Mutating a nanobody against an S4 domain protein

The target is an RNA-binding S4 domain-containing protein from Actinomycetes.

Target sequence: MSADETLEVPIRDESIRLGQLLKLAGVVENGALAREVIEAGAVNVGGEVENRRGRQVAPGETVLFDGEEFGLPTVELTPVQE

Starting nanobody, numbered sequentially along the chain: EVQLVESGGGLVQPGGSLRLSCAASGRTFSINDMAWYRQAPGKGRELVAGIASNGVKLYADSVKGRFTISRDNAKNTLYLQMNSLRPEDTAVYYCAASTRGGSWYRLKNENYFDYWGQGTLVTVSS

All structures and outcomes here are computed predictions, and none has been tested by experiment.

Is the K57E variant predicted to outperform the starting nanobody at binding? No, it falls far short. Lys57, in the binder's CDR2 loop, makes a backbone-to-backbone hydrogen bond with the target's Glu8, and after the mutation the nanobody cannot be placed reliably on the target. Glutamate could make the same backbone bond, so the likely trouble is its negative charge beside Glu8. Lys57 stays.

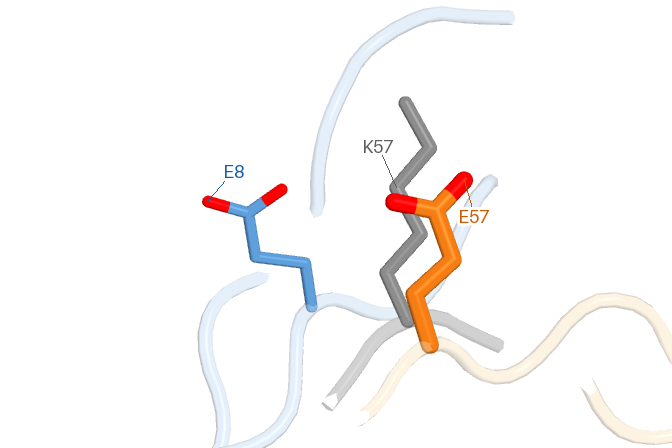
K57E beside the target's Glu8, with the old side chain in gray, the new one in orange and the target residue in blue. The close-ups each come from a single predicted structure, whose polar contacts are dashed; the discussion ignores those that don't recur across predictions.

What is the likely effect of N54I? A large loss in predicted binding. Asn54 of CDR2 only grazes the target's Pro10 and Leu24, yet with isoleucine no convincing complex forms. Such light contacts explain little, though a branched, nonpolar side chain may suit this part of the loop poorly. The mutation is dropped.

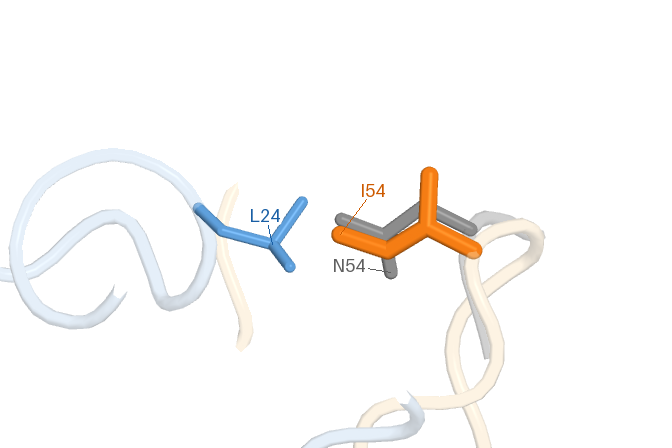
N54I, shown with the target's Leu24.

What is the predicted binding consequence of N32R? None. Position 32 lies in the binder's CDR1, where neither asparagine nor arginine keeps a lasting contact with the target. Extra positive charge apparently does little without a partner, even against an acidic protein. The parent sequence, meaning the best design so far, is unchanged.

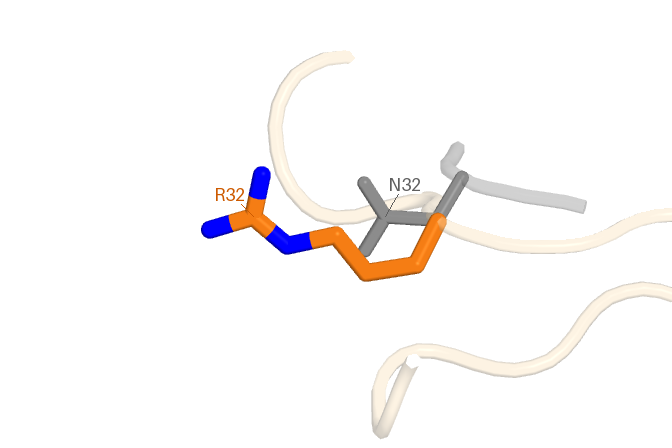
N32R, with no target residue near enough to draw.

How would you characterise the impact of N54V on the bound state? The modelled complex is strongly destabilised. The binder's faint contacts from Asn54 to the target's Pro10 and Leu24 again give way to an uncertain placement. Valine is smaller than isoleucine, which points away from bulk alone and toward what they share: both branch next to the backbone, and both lack asparagine's polar amide. Asn54 is retained.

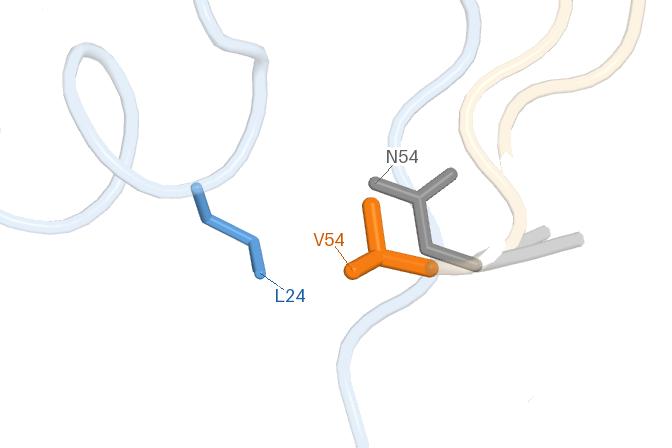
N54V next to the target's Leu24.

Does W104H leave predicted binding intact? Yes, essentially untouched. Trp104 of CDR3 rests against the target's Glu5, Leu7, Pro73 and Val75 and hydrogen bonds to the backbone of Ala25. Histidine instead lies against the target's Ala25 and Gly26 and bonds to both backbones. The polar contacts may make up for the lost nonpolar surface, but with no net gain the parent sequence keeps tryptophan.

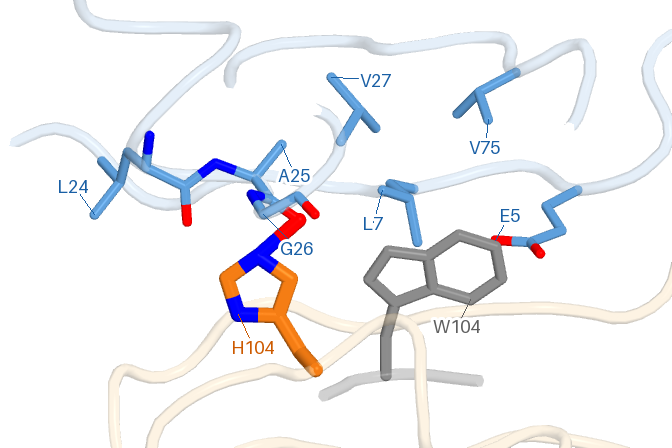
W104H among the target's Glu5, Leu7, Ala25, Gly26, Val75 and neighbouring residues.

Is G55P expected to bind better than the parent sequence? No, it does much worse. Gly55 of CDR2 brushes the target's Glu8 and Pro10, while the proline variant finds no dependable binding position. Glycine allows backbone angles that proline's ring forbids, so the mutation may distort the loop. Glycine remains.

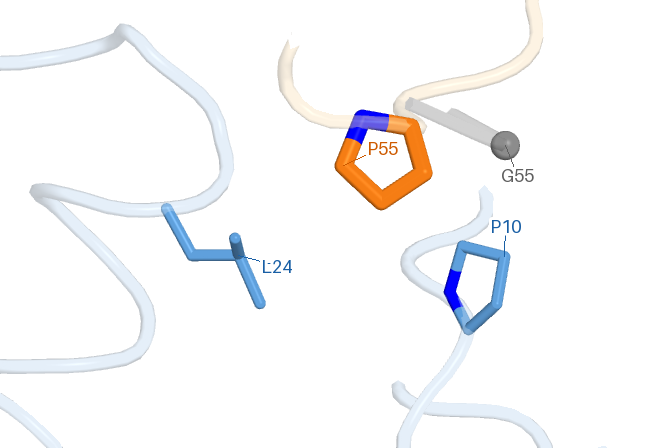
G55P, shown with the target's Pro10 and Leu24.

What is N111G likely to do? Probably nothing much to predicted binding. Asn111 belongs to the binder's CDR3 but has no persistent contact with the target, and neither does glycine. Being in a binding loop does not by itself put a residue in the interface. This mutation is not carried forward.

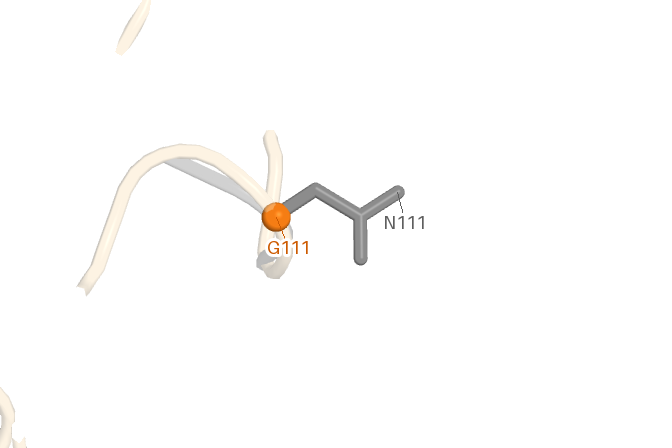
N111G, with no target residue close enough to appear.

Which word describes the predicted binding consequence of K108L? Improvement, and a large one. Lys108 of CDR3 lies against the target's Glu5 and forms a salt bridge with it. Leucine keeps the contact and gives up the charge pair. Elsewhere, the binder's Asp61 now meets the target's Asp4 and forms a backbone hydrogen bond with it, and the binder's Tyr105 reaches the target's Pro73. The binder's Trp104 loses its contact with the target's Glu5 and its bond to Ala25.

An exposed salt bridge often earns little, because both charges must shed water to form it. Leucine may let the nanobody settle into a better overall fit. K108L joins the parent sequence.

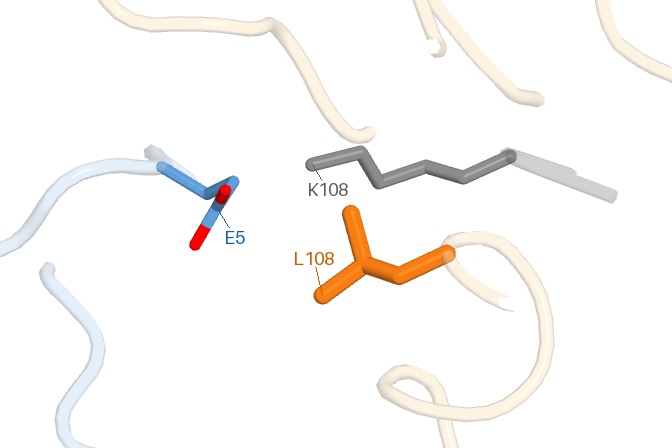
K108L beside the target's Glu5.

How does Y59F affect the bound state of this new parent sequence? It is predicted to be practically unaltered. Tyr59 of CDR2 pairs its backbone with that of the target's Thr6 and leans on Glu8. Phenylalanine does both as well, suggesting that the hydroxyl is dispensable. Tyrosine stays.

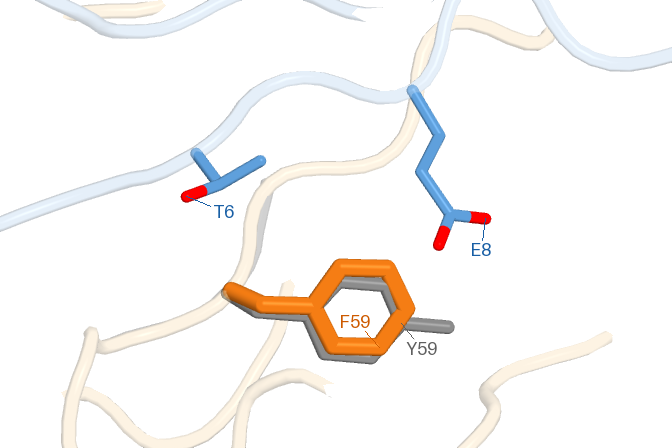
Y59F with the target's Thr6 and Glu8.

Does predicted binding survive Y59N? Yes, at about the same level. Asparagine preserves the backbone bond to the target's Thr6 and replaces the ring's contact with Glu8 by a hydrogen bond. One way of engaging that glutamate seems about as useful as the other, and the parent sequence is unchanged.

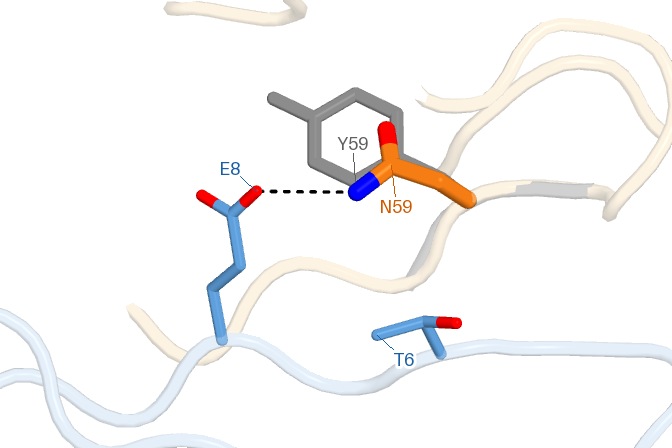
Y59N with the target's Thr6 and Glu8.

Does V56N outperform the parent sequence in modelled binding? No, they perform alike. Val56 of CDR2 touches the target's Leu7, whereas asparagine sits against the target's Val9 and hydrogen bonds to the backbone of Leu24. This looks like an even trade, and valine is kept.

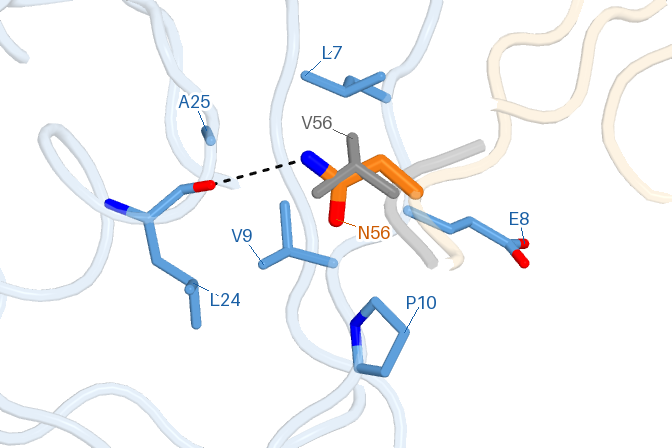
V56N near the target's Leu7 to Pro10, Leu24 and Ala25.

What is the likely effect of W104Y? No real change in predicted binding. In the current parent sequence, Trp104 covers the target's Leu7, Val27, Pro73 and Val75. Tyrosine reaches all of these but Pro73. Together with the earlier histidine step, this suggests that the site accepts several aromatic rings. Trp104 remains.

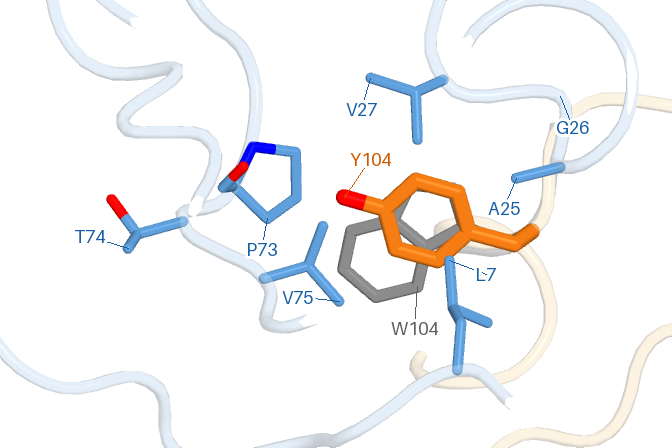
W104Y among target residues including Leu7, Val27, Pro73 and Val75.

What consequence does K57W have for computed binding? None. The backbone bond to the target's Glu8 persists, and tryptophan adds contacts with its Glu8, Pro10 and Val80. The binder's Asn54 gains a hydrogen bond to the target's Ala25 backbone, while the binder's Val56 loses touch with the target's Leu7. Added contacts need not add up to a better design, and Lys57 stays. Since a neutral residue is tolerated here, K57E probably suffered more from adding negative charge than from removing positive charge.

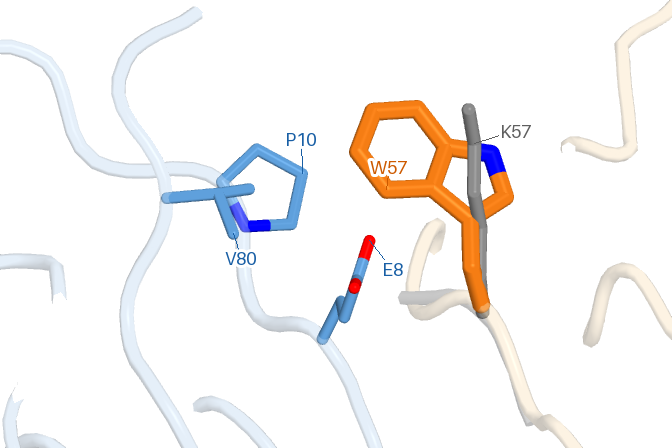
K57W with the target's Glu8, Pro10 and Val80.

How would you characterise the impact of L108R on the bound state? It is predicted to be greatly destabilised. Arginine touches the target's Glu5 as leucine does, and restores the salt bridge that lysine once made. Both positive residues thus pair with Glu5, and both fare far worse than leucine. The inference is that this binder position prefers a shorter, nonpolar side chain despite the acid next to it. Leu108 is kept.

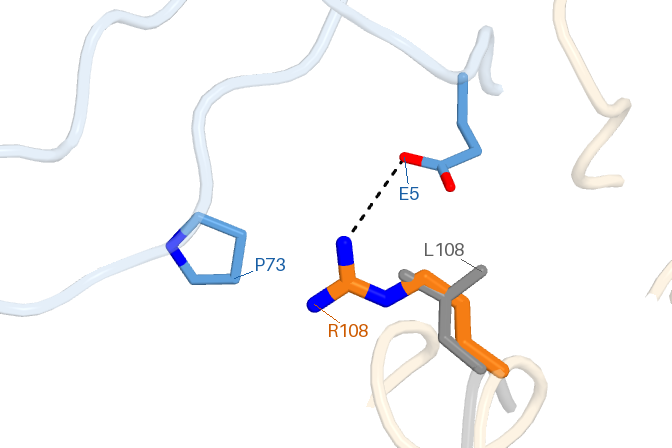
L108R with the target's Glu5 and Pro73.

Does L58F leave binding intact? No, it is predicted to impair it severely. Leu58 of CDR2 sits against the target's Glu5 and Leu7, and phenylalanine touches the same residues, so the contacts do not explain the loss. Possibly the rigid ring fits badly between binder residues 57 and 59, whose backbones both bond to the target's strand. Leucine stays.

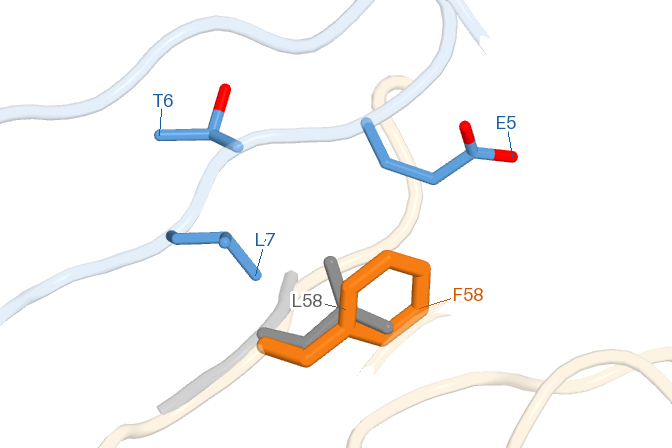
L58F along the target's Glu5, Thr6 and Leu7.

Is Y59G predicted to outperform the parent sequence? No, it underperforms. Glycine retains the backbone bond to the target's Thr6 but has nothing to offer Glu8. Tyrosine, phenylalanine and asparagine all engage that residue and perform alike, so the missing contact is a plausible cause, perhaps along with a looser backbone. Tyr59 is retained.

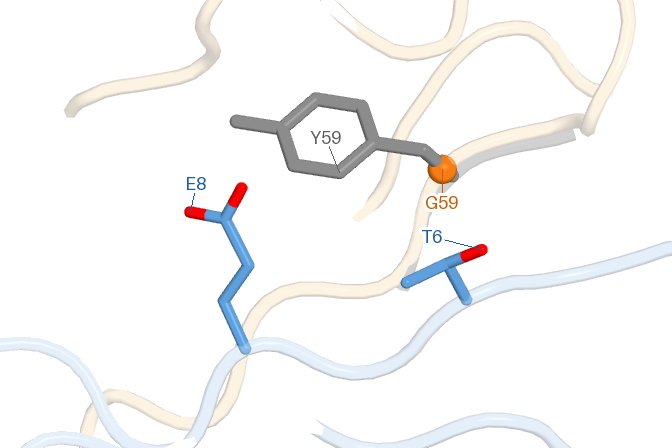
Y59G with the target's Thr6 and Glu8.

What is S103L likely to do? Bring a large gain in predicted binding. Ser103 of CDR3 only skims the target's Gly26, while leucine lies across Gly26, Val28 and Glu29. The binder's Trp104 also gains a backbone-to-backbone hydrogen bond with the target's Gly26 and recovers contact with Glu5, and the binder's Val56 reaches the target's Ala25. The larger side chain appears to cover unused surface and seat CDR3 more closely on this target loop. S103L enters the parent sequence.

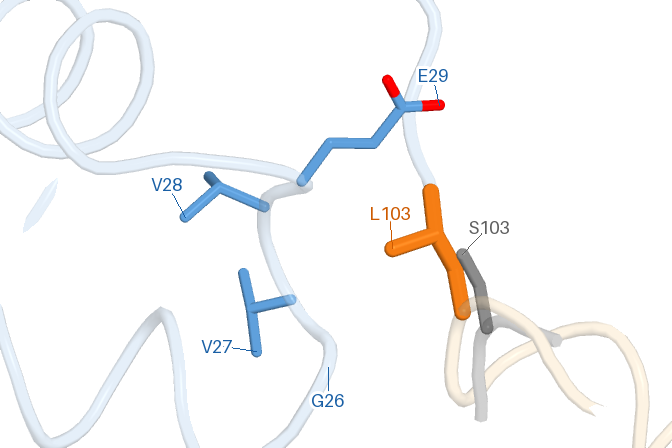
S103L beside the target's Gly26, Val27, Val28 and Glu29.

Which verdict sums up the predicted binding consequence of A52F? Improvement. Ala52 of CDR2 makes no lasting contact with the target, but phenylalanine extends to the target's Leu7. The binder's Val56, Leu58 and Trp104 already gather around that leucine, and the ring probably buries it more completely. A52F is carried forward.

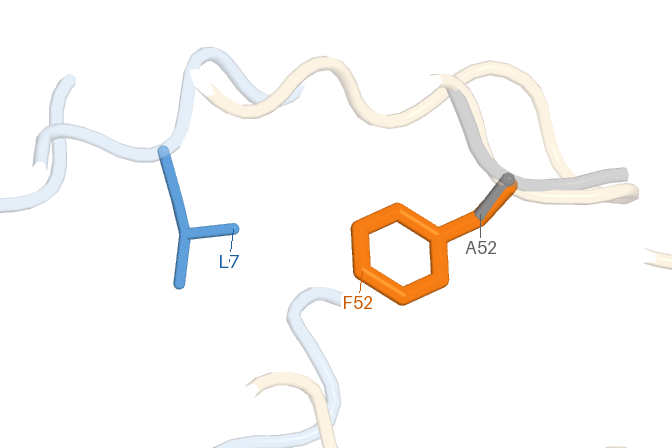
A52F beside the target's Leu7.

The best design combines A52F, S103L and K108L. It is predicted to bind far better than the starting nanobody, and its interface is modelled with confidence.

Its sequence is: EVQLVESGGGLVQPGGSLRLSCAASGRTFSINDMAWYRQAPGKGRELVAGIFSNGVKLYADSVKGRFTISRDNAKNTLYLQMNSLRPEDTAVYYCAASTRGGLWYRLLNENYFDYWGQGTLVTVSS

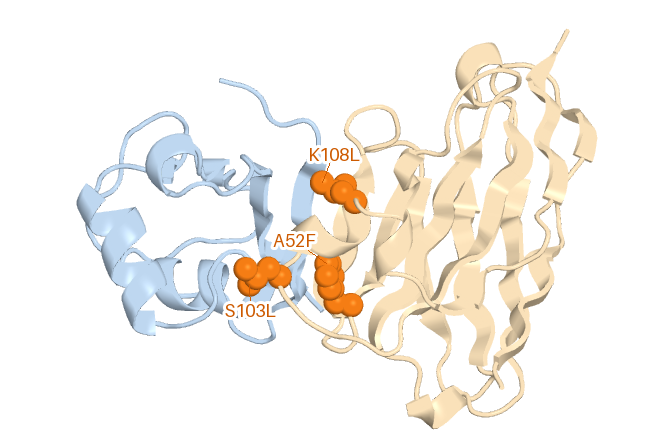
The whole final complex, with the target in pale blue, the binder in pale orange and the side chains changed by A52F, S103L and K108L as orange spheres.

What, then, does this target want from a binder? The predictions favor backbone pairing along its N-terminal strand and the adjoining loop, with the binder's Lys57, Tyr59 and Asp61 bonding to the target's Glu8, Thr6 and Asp4, respectively. The framework's Lys64 adds a hydrogen bond to the target's Thr6 and a salt bridge to Glu76. Binder position 57 accepts lysine or tryptophan, and position 59 does best with a side chain, aromatic or polar, that reaches the target's Glu8.

Around this pairing, the predictions favor well-placed nonpolar side chains. The binder's Phe52, Val56, Leu58 and Trp104 surround the target's Leu7, although asparagine can serve at 56 and other aromatic rings at 104. In CDR3, Leu103 covers the target's loop from Gly26 to Glu29, Tyr105 meets its Leu72 and Pro73, and Leu108 lies against its Glu5. Asn54, which in the best design bonds to the backbone of the target's Leu24, is worth keeping along with its neighbour Gly55.

On the binder, the predictions argue against isoleucine or valine at 54, proline at 55, glutamate at 57, phenylalanine at 58 and glycine at 59. They also argue against lysine or arginine at 108, where leucine fares far better even though the target offers a salt bridge.